# Nanobody design against a Ferrovibrio ferritin-like domain-containing protein

Target sequence: MANESLHDLLVADLQYLYFADRQLKKAFPKFARAATSDSLKRLCEEGVEYTAERLERLETVFDALDVNPRAKTSHGMKGLIEEARQVAEKDLASGVKDAALLAAIQRISHYGIASYGTAAAYADAVGEKKAARILAKSLREKKEADEEMTEMAETEINPAALEGEDEEYE

Starting nanobody, numbered sequentially along its chain: QVQLVESGGGLVRTGGSLRLSCAASGSILSSHNVKWYRQAPGLQREWIATIFKGGSTNYASSVEGRFTGSRENEETVYLYLNNLEPEDTAVYYCEVYIYEESRAYWGQGTQVTVSS

The predicted pose of the binder on its target:
Amino acid sequence: MANESLHDLLVADLQYLYFADRQLKKAFPKFARAATSDSLKRLCEEGVEYTAERLERLETVFDALDVNPRAKTSHGMKGLIEEARQVAEKDLASGVKDAALLAAIQRISHYGIASYGTAAAYADAVGEKKAARILAKSLREKKEADEEMTEMAETEINPAALEGEDEEYE
Amino acid sequence: QVQLVESGGGLVRTGGSLRLSCAASGSILSSHNVKWYRQAPGLQREWIATIFKGGSTNYASSVEGRFTGSRENEETVYLYLNNLEPEDTAVYYCEVYIYEESRAYWGQGTQVTVSS
């Protein structure tokens, strides 16, 4: 019965996303505390709110499909969040730690881009137009946040990590 | 030099609406994400909205569904505040962060006061 149709795949993917975003919302405060850069700290703090909004949208999508919200464990997202948590707990120089943490967060974000994109495509294919529009909104937001993370890494965080190394070697 | 100017604040009753503006010369607003924050007396500044340079918008849960951000042109961004509540009373700021400078630029703020 489960996963015997494209609609079943859509429901399953939504349940994985529900798990993923619930875990991410819990993790962002820890990432914010570990970050040193003001911009990265603010990104993580805003991430709590962005993720809360995506979770509400997922509940609206479940309602539109007449399916009760239920999380299914995503082993992939669980692993990505654990890697980011391990970086947050490391005793690293603050600039290098920020670079590693941003990279880990960006990998988490790409899981979301792939998963929301897949779910939106499934919803469109099965004729669930409201669900598809809602999922596409979350996808666009994650893509634009991803572009911001790349700019932050390349123009601020990574250069600052190199400068900190130079100061250390006076 | 980057200079942002907020305007459009004022006194409104509960349920009222306002349109806030963020203005800057040149391409600063069109080339960057524009964020809106607010600060109520005695509280820390609270992020409420991001207007991405690509056109998407994102909102804090406290304002989602009531506030809408949009870009007017290269030099102006709006934040529409609808169904205002007394808890929305704050000074509202727009902000642009420039990564090359590791620096946030803020406007002076515009006061929004919502009476019951």
């Amino acid at each position: 019965m489960a996963n015997e149709s494209l609609h079943d795949l859509l429901v399953a993917d939504l349940q994985y996303l529900y798990f993923a975003d619930r875990q991410l919302k819990k993790a962002f405060p820890k990432f914010a505390r570990a970050a040193t850069s003001d911009s990265l700290k603010r990104l993580c703090e805003e991430g709590v709110e962005y993720t809360a909004e995506r979770l509400e949208r997922l509940e609206t999508v479940f309602d539109a499909l007449d399916v009760n919200p239920r999380a299914k464990t995503s082993h992939g997202m669980k692993g990505l969040i654990e890697e980011a948590r391990q970086v947050a707990e490391k005793d690293l120089a603050s600039g290098v730690k920020d670079a590693a943490l941003l990279a880990a967060i960006q990998r988490i974000s790409h899981y979301g881009i792939a998963s929301y994109g897949t779910a939106a495509a499934y919803a469109d294919a099965v004729g669930e137009k409201k669900a598809a529009r809602i999922l596409a909104k979350s996808l666009r937001e994650k893509k634009e946040a991803d572009e911001e993370m790349t700019e932050m890494a390349e123009t601020e965080i990574n250069p600052a990590a190199l400068e900190g190394e130079d100061e250390e070697y006076e | 030099q980057v200079q942002l100017v907020e305007s459009g604040g004022g006194l409104v009753r509960t349920g009222g609406s306002l349109r806030l503006s963020c203005a800057a010369s040149g391409s600063i607003l069109s080339s960057h994400n524009v964020k809106w924050y607010r600060q109520a007396p005695g509280l820390q500044r609270e992020w409420i909205a991001t207007i991405f340079k690509g056109g998407s918008t994102n909102y804090a849960s406290s304002v989602e569904g009531r506030f809408t951000g949009s870009r007017e042109n290269e030099e102006t961004v709006y934040l529409y505040l609808n169904n205002l509540e007394p808890e929305d009373t704050a000074v509202y700021y727009c902000e642009v962060y420039i990564y090359e400078e590791s620096r946030a630029y803020w406007g002076q703020g515009t006061q929004v006061t919502v009476s019951s």

All structures and binding outcomes here are computed predictions, not measurements.

## Round 1: Gly55→Glu + Tyr99→Asp

Q: Does Gly55→Glu + Tyr99→Asp push predicted affinity up or down?

A: Sharply down; the starting design remains the incumbent. In the binder's CDR3 loop, Tyr99 lies against target Ser39, Glu151, Met152, Thr155 and Glu156 and hydrogen-bonds to Glu148. Gly55, in CDR2, grazes target Glu144. The variant cannot be placed reliably, plausibly because it loses a ring and brings negative charges to an acidic surface.

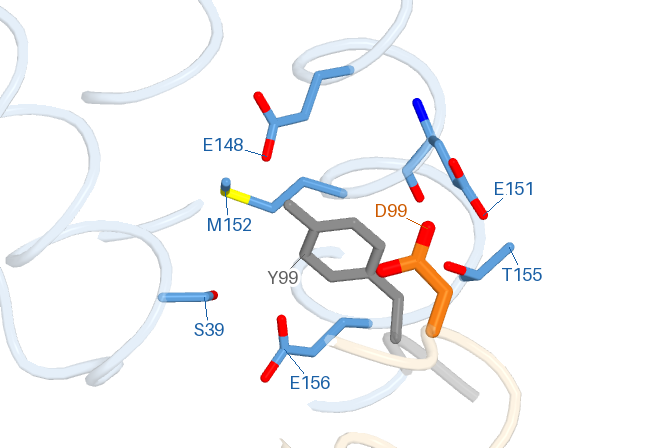
Tyr99→Asp overlaid on the earlier pose, with the old side chain gray, the new one orange and target residues, including Glu148 and Met152, blue. Dashes in these pictures mark polar contacts in a single prediction; the description keeps to bonds found in a majority of the models.

## Round 2: Lys35→Arg + Thr50→His

Q: How does Lys35→Arg + Thr50→His affect the computed favorability of binding?

A: It goes up, and both changes carry forward. In CDR1, Arg35 keeps lysine's salt bridges to target Glu46 and Glu148 and adds contact with Arg42 despite their like charges. In CDR2, His50 keeps threonine's hydrogen bond to target Tyr50 and now rests against it. Binder Tyr97 also reaches target Arg42. Fuller packing may explain the gain, though neither change is isolated.

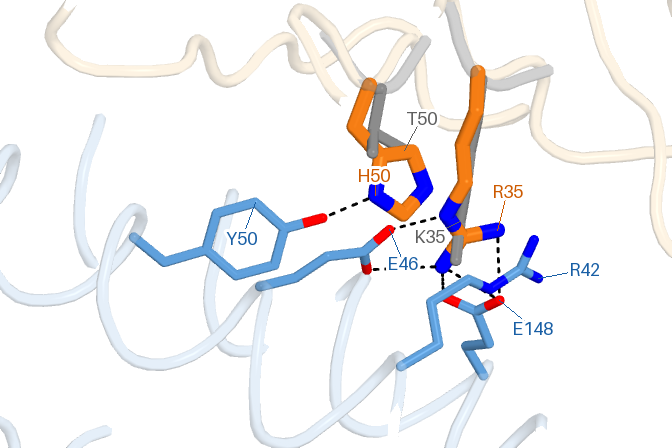
Lys35→Arg + Thr50→His with target Arg42, Glu46, Tyr50 and Glu148.

## Round 3: Thr57→Ser + Glu95→Asp

Q: True or false: Thr57→Ser + Glu95→Asp strengthens predicted binding.

A: False; it gets far weaker, and the incumbent stays. Thr57 in CDR2 only brushes target Lys137 and Glu141, whereas Glu95 in CDR3 forms a salt bridge with target Arg42. The shorter aspartate may fail to reach that partner, but the variant yields no dependable pose to check.

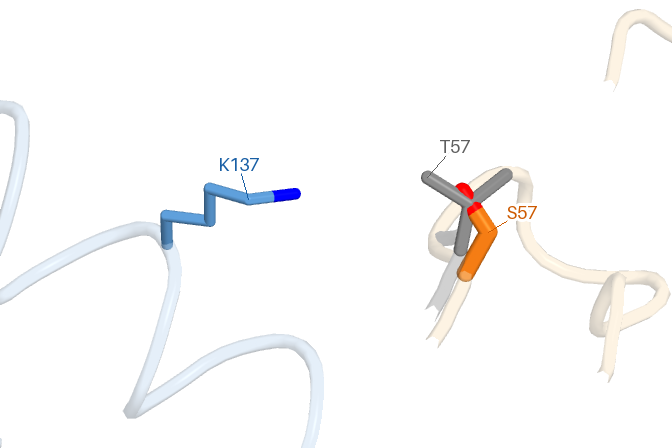
Thr57→Ser overlaid on the earlier pose, beside target Lys137.

## Round 4: Tyr59→Lys + Tyr99→Trp

Q: Is Tyr59→Lys + Tyr99→Trp a predicted improvement over the incumbent?

A: No, it is a large step backward and is dropped. CDR2 position 59 skims target Glu53 either way. Trp99 keeps tyrosine's neighbors but hydrogen-bonds to target Glu151 instead of Glu148. Binder Gly54 and Asn58 lose hydrogen bonds to target Glu144 and Glu141, suggesting that the bulkier ring may disturb the wider fit.

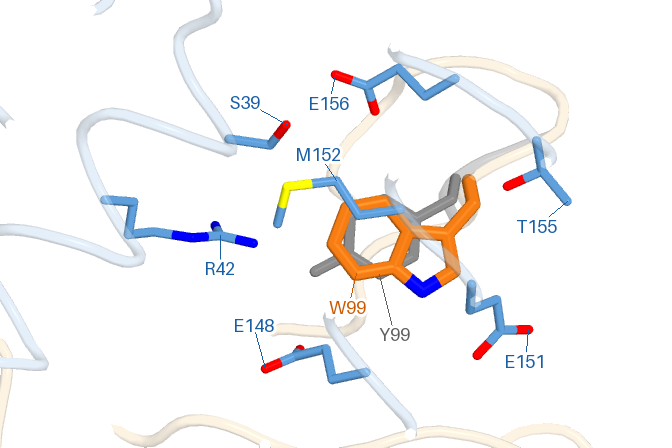
Tyr99→Trp with target Glu148, Glu151 and Met152.

## Round 5: Lys53→Arg + Asn58→Ser

Q: A colleague expects Lys53→Arg + Asn58→Ser to bind more poorly than the incumbent. Do the predictions agree?

A: No, predicted binding is comparable, and the incumbent stays. Both CDR2 changes preserve polar contacts: Arg53 keeps the salt bridge to target Glu151, and Ser58 keeps the hydrogen bond to target Glu141. The smaller serine still meets target Tyr50 but loses packing against Glu141.

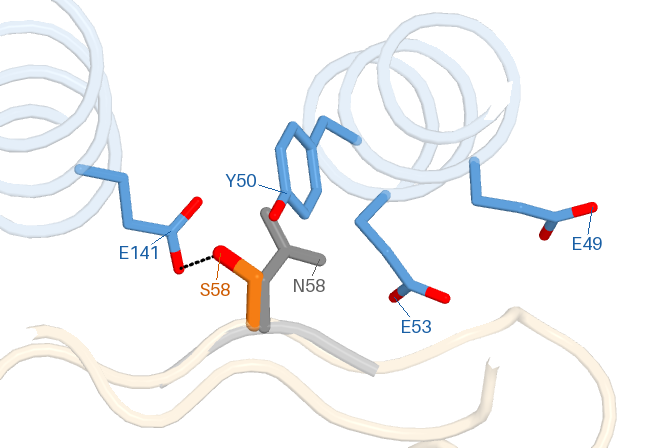
Asn58→Ser with target Tyr50 and Glu141.

## Round 6: Asn58→Gln + Tyr99→Trp

Q: With Asn58→Gln + Tyr99→Trp, would the modeled binder hold the target more firmly?

A: No, far less firmly, so neither change is kept. Gln58 reproduces asparagine's contacts with target Tyr50 and Glu141. Trp99 gains contact with target Thr155 but loses the hydrogen bond to Glu148. Tryptophan is the likelier culprit, since it fares badly with different partner changes.

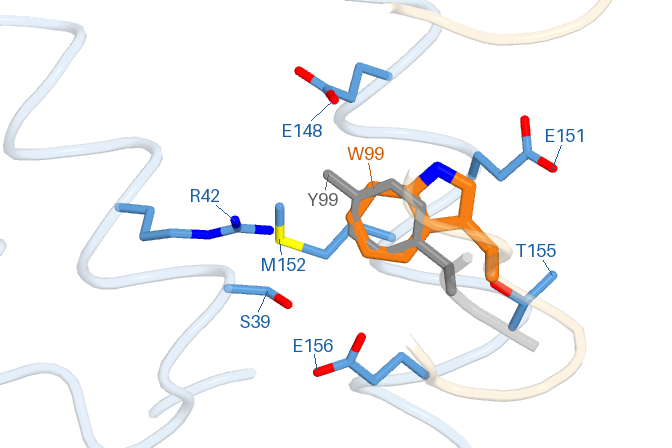
Tyr99→Trp with target Glu148, Met152 and Thr155.

## Round 7: Phe52→Pro + Asn58→His

Q: Which way does Phe52→Pro + Asn58→His move predicted affinity?

A: Far down; the incumbent stands. Phe52 in CDR2 sits against target Tyr50, Glu144 and Ala145, while proline makes no lasting contact. His58 keeps asparagine's partners and adds a hydrogen bond to target Glu53. Losing the aromatic surface, perhaps with proline distorting the loop, probably outweighs that addition.

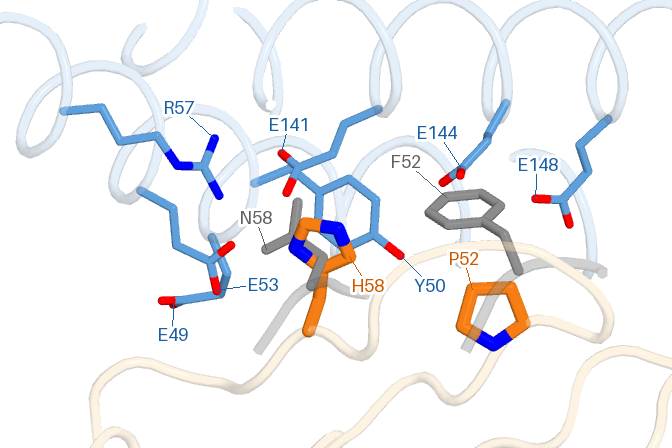
Phe52→Pro + Asn58→His with target Tyr50, Glu53, Glu141 and Glu144.

## Round 8: Ser56→Asn + Glu100→Leu

Q: What does Ser56→Asn + Glu100→Leu do to the computed favorability of binding?

A: It falls steeply, and the pair is dropped. Ser56 in CDR2 hydrogen-bonds to target Glu144 through both backbone and side chain; asparagine merely leans on target Arg140 and Glu144. In CDR3, Leu100 keeps contact with target Thr155 and removes a negative charge near Glu151. The lost hydrogen bonds seem the likelier cause.

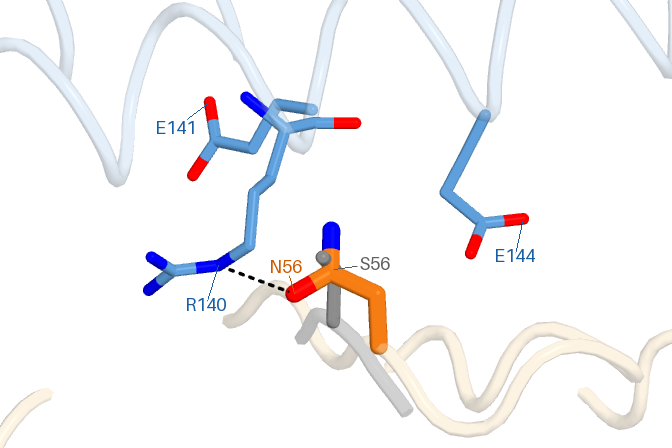
Ser56→Asn with target Arg140, Glu141 and Glu144.

## Round 9: Tyr97→His + Tyr99→Phe

Q: True or false: Tyr97→His + Tyr99→Phe strengthens modeled binding.

A: False; it gets weaker, and the incumbent stays. In CDR3, His97 gains a hydrogen bond to target Ser39 but gives up tyrosine's bond to Glu156 and contact with Arg42. Phe99 preserves the ring's packing but has no hydroxyl to offer target Glu148. Either tyrosine's polar tip may therefore matter.

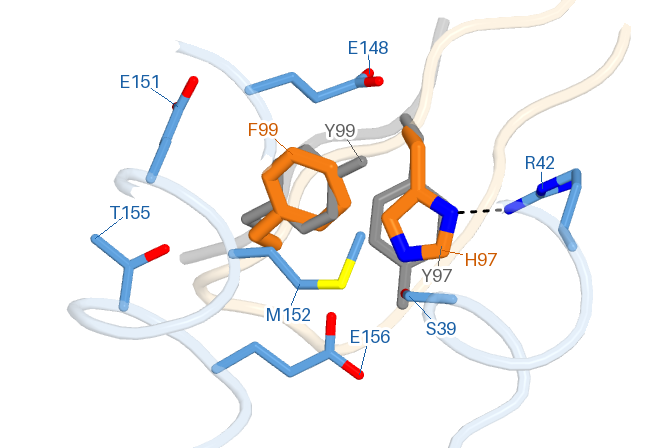
Tyr97→His + Tyr99→Phe with target Ser39, Arg42, Glu148 and Glu156.

## Round 10: Asn33→Ser + Glu100→Asn

Q: Does Asn33→Ser + Glu100→Asn improve on the incumbent's predicted binding?

A: Yes, and both changes carry forward. Ser33 in CDR1 retains the hydrogen bond to target Glu148. Asn100 has little contact with target Thr155 but removes the like charge near Glu151. Binder Trp47 and His50 gain hydrogen bonds to target Glu46, and His50 also bonds to target Glu148. Reduced repulsion and a closer polar fit may both contribute.

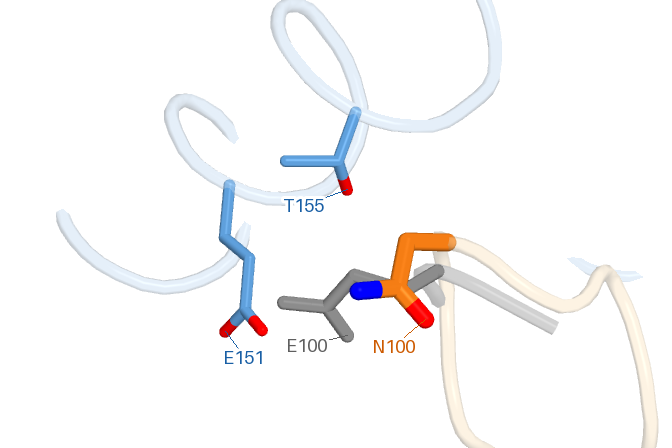
Glu100→Asn with target Glu151 and Thr155.

## Round 11: Arg35→Lys + Thr57→Ala

Q: Is Arg35→Lys + Thr57→Ala predicted to weaken binding, as a colleague suspects?

A: No, it comes out comparable, and the incumbent remains. Lys35 keeps the salt bridge to target Glu46 but loses the bridge to Glu148 and the packing against Arg42. Binder position 57 stays peripheral. Arginine thus looks replaceable here, hinting that His50 may matter more in round 2.

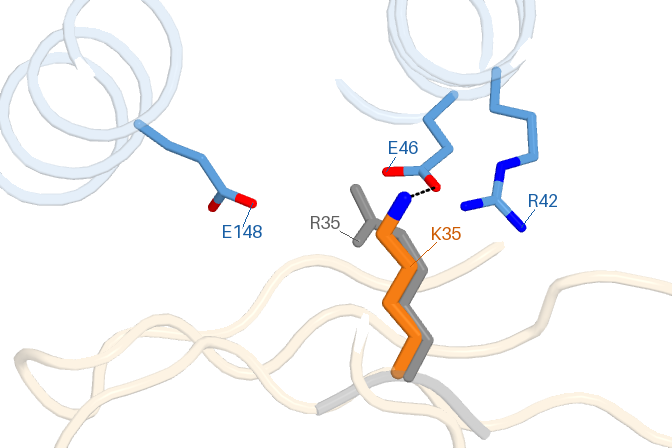
Arg35→Lys with target Arg42, Glu46 and Glu148.

## Round 12: Asn58→Trp + Tyr59→Gly

Q: Given Asn58→Trp + Tyr59→Gly, would the binder be expected to hold on more firmly?

A: Yes, more firmly; this becomes the incumbent. Trp58 trades asparagine's hydrogen bonds to target Glu53 and Glu141 for broad contact with Leu43, Glu46 and Ala145, while still meeting Tyr50. Gly59 loses a backbone hydrogen bond to target Glu53. Covering a partly nonpolar patch plausibly repays these losses, and glycine may help the large ring settle.

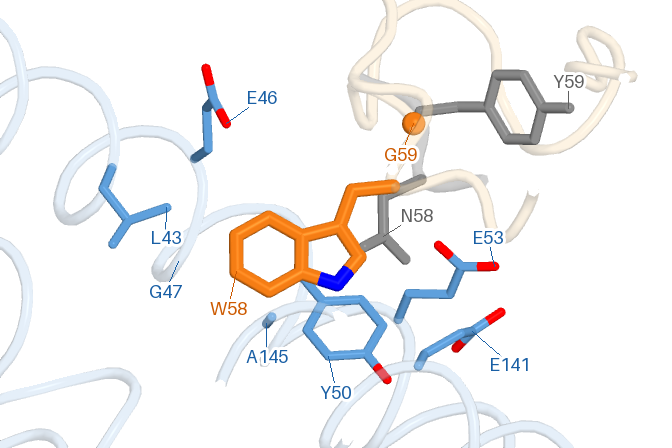
Asn58→Trp + Tyr59→Gly with target Leu43, Glu46, Tyr50, Glu53 and Ala145.

## Round 13: Arg35→Ala + Tyr99→Asn

Q: Does Arg35→Ala + Tyr99→Asn raise or lower predicted affinity?

A: It lowers it greatly, and the incumbent stays. Ala35 loses the salt bridge to target Glu46 and finds no stable partner. The binder adopts a different pose, with Asn99 against target Arg57 and Thr60, away from the Met152 patch. Removing a charged anchor and an aromatic one together probably undoes the original fit.

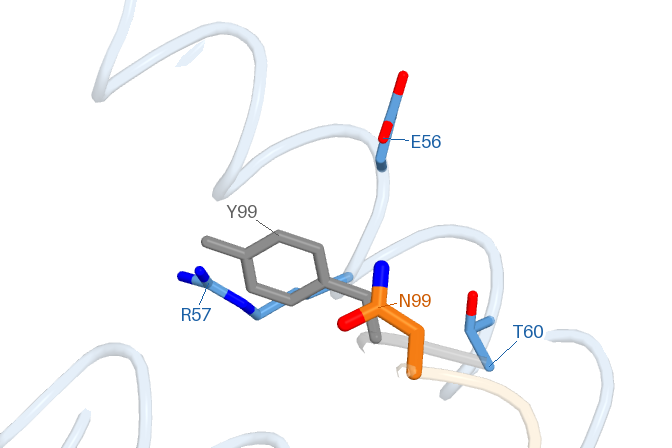
Tyr99→Asn with target Glu56, Arg57 and Thr60, the old binder overlaid on the new pose.

## Round 14: Gly55→Asn + Asn100→His

Q: How does the computed favorability of binding respond to Gly55→Asn + Asn100→His?

A: It is essentially unaffected, so the incumbent stays. Binder position 55 keeps its backbone hydrogen bond to target Glu144, which needs no particular side chain. His100, like asparagine, only grazes target Thr155.

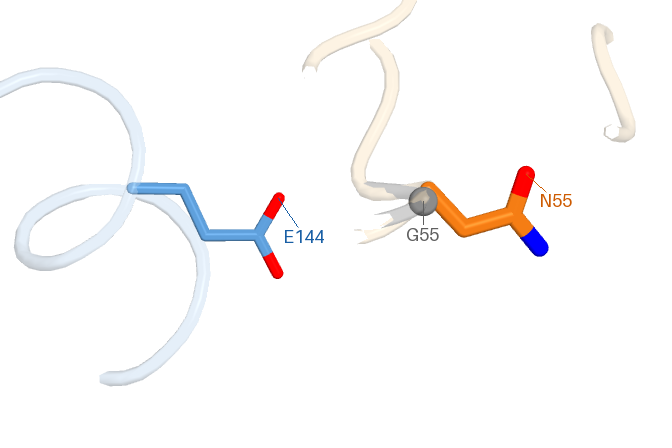
Gly55→Asn with target Glu144.

## Round 15: Gly54→His + Glu95→Asn

Q: True or false: Gly54→His + Glu95→Asn tightens predicted binding.

A: False; it becomes much weaker, and neither change is kept. No trustworthy pose emerges. Neutral asparagine cannot reproduce Glu95's salt bridge to target Arg42, which echoes round 3. However, histidine could also crowd CDR2, where Gly54 lightly meets target Glu144.

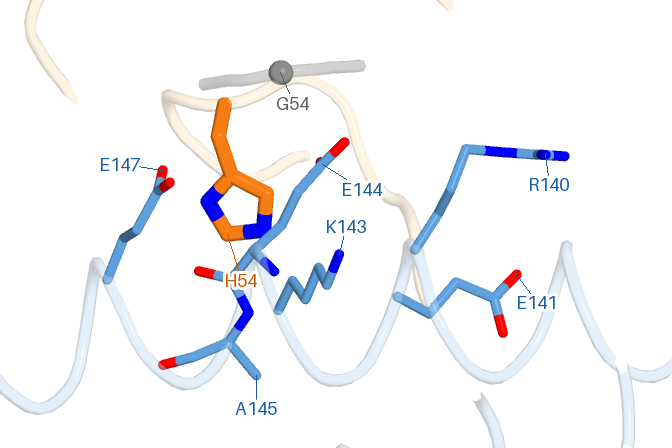
Gly54→His overlaid on the earlier pose, near target Glu144 and Glu147.

## Round 16: Phe52→Gly + Ser102→Phe

Q: Is Phe52→Gly + Ser102→Phe an improvement in modeled binding?

A: No, it is a major step backward, and the incumbent stands. The changes remove Phe52's ring from target Glu144, Ala145 and Glu148, along with the CDR3 hydroxyl that bonds Ser102 to target Glu156. Either loss could be responsible; the variant's placement is too uncertain to tell.

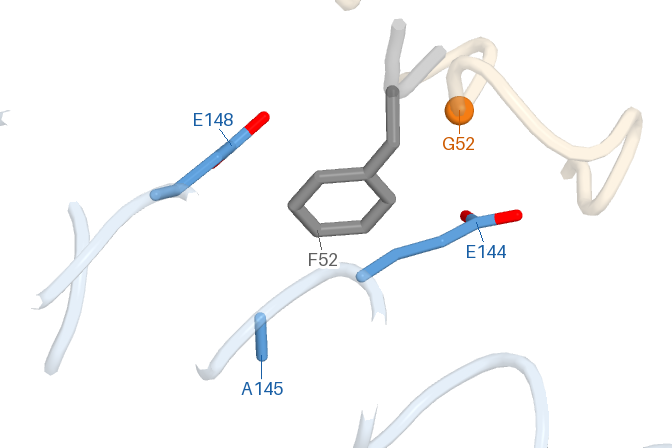
Phe52→Gly overlaid on the earlier pose, with target Glu144, Ala145 and Glu148.

## Round 17: Phe52→Tyr + Ser56→Val

Q: A colleague thinks Phe52→Tyr + Ser56→Val binds more poorly than the incumbent. Is that the prediction?

A: Yes, predicted binding is weaker, and the pair is dropped. Tyr52 keeps the ring's contacts and adds a hydrogen bond to target Tyr50. Val56 loses serine's hydrogen bonds to target Glu144, as does neighboring binder Gly55 its backbone bond, and Trp58 loses contact with target Leu43 and Glu46. These losses apparently outweigh the gains.

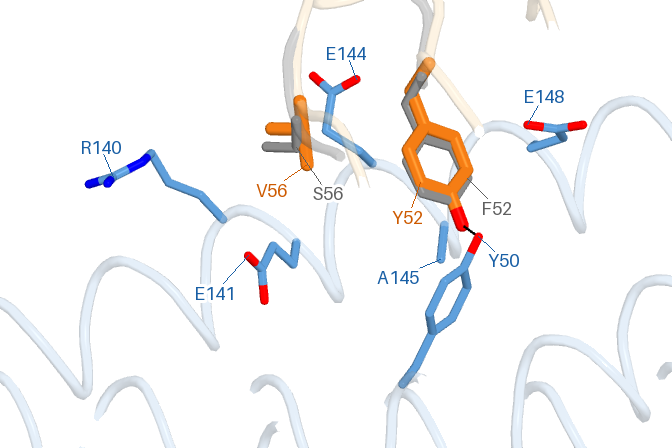
Phe52→Tyr + Ser56→Val with target Tyr50, Glu141 and Glu144.

## Round 18: Ser33→Asn + Gly54→Gln

Q: Would Ser33→Asn + Gly54→Gln give the binder a firmer predicted hold?

A: No, a looser one; the incumbent stays. Asn33 still hydrogen-bonds to target Glu148, and Gln54 adds packing against target Glu144 and a bond to Glu147. However, binder Trp47 and His50 lose their respective hydrogen bonds to target Glu46 and Glu148. Both bonds appear in round 10, so the smaller Ser33 may accommodate them, though it is never changed alone.

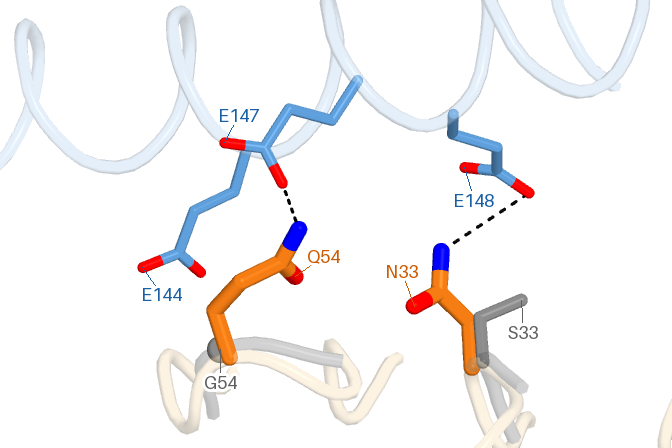
Ser33→Asn + Gly54→Gln with target Glu144, Glu147 and Glu148.

## The resulting design

The best design comes from round 12 and is predicted to bind far better than the start, with a confidently modeled interface. It carries Asn33→Ser + Lys35→Arg + Thr50→His + Asn58→Trp + Tyr59→Gly + Glu100→Asn.

Final sequence: QVQLVESGGGLVRTGGSLRLSCAASGSILSSHSVRWYRQAPGLQREWIAHIFKGGSTWGASSVEGRFTGSRENEETVYLYLNNLEPEDTAVYYCEVYIYNESRAYWGQGTQVTVSS

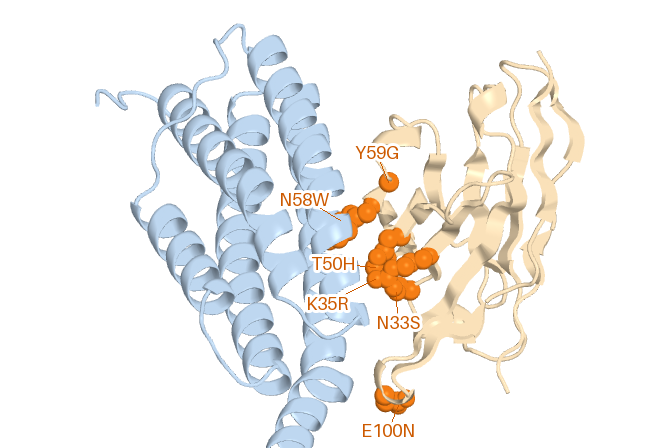
The whole final complex, with the target pale blue, the binder pale orange and side chains that differ from the start as orange spheres.

## What this target wants from a binder

On this helical, glutamate-rich surface, the predictions favor aromatic packing surrounded by hydrogen-bond donors. Because changes come in pairs, each position's role is an inference.

The favored rings are binder Phe52 over target Glu144, Ala145 and Glu148; Trp58 over target Leu43 and Tyr50; and Tyr97 and Tyr99, whose hydroxyls reach target Glu156 and Glu148. The favored charges are binder Glu95 opposite target Arg42, and arginine or lysine at 35 opposite target Glu46. Binder His50 links target Glu46 and Glu148, while small serines at binder positions 33, 56 and 102 bond to target Glu148, Glu144 and Glu156, respectively. A neutral polar residue appears to suit binder position 100.

The predictions argue against replacing binder Tyr99, even with another aromatic, removing the ring at 52, shortening or neutralizing Glu95, replacing Ser56, or adding acids beside the target's glutamates. They favor a new contact only when it repays what the rest of the interface gives up.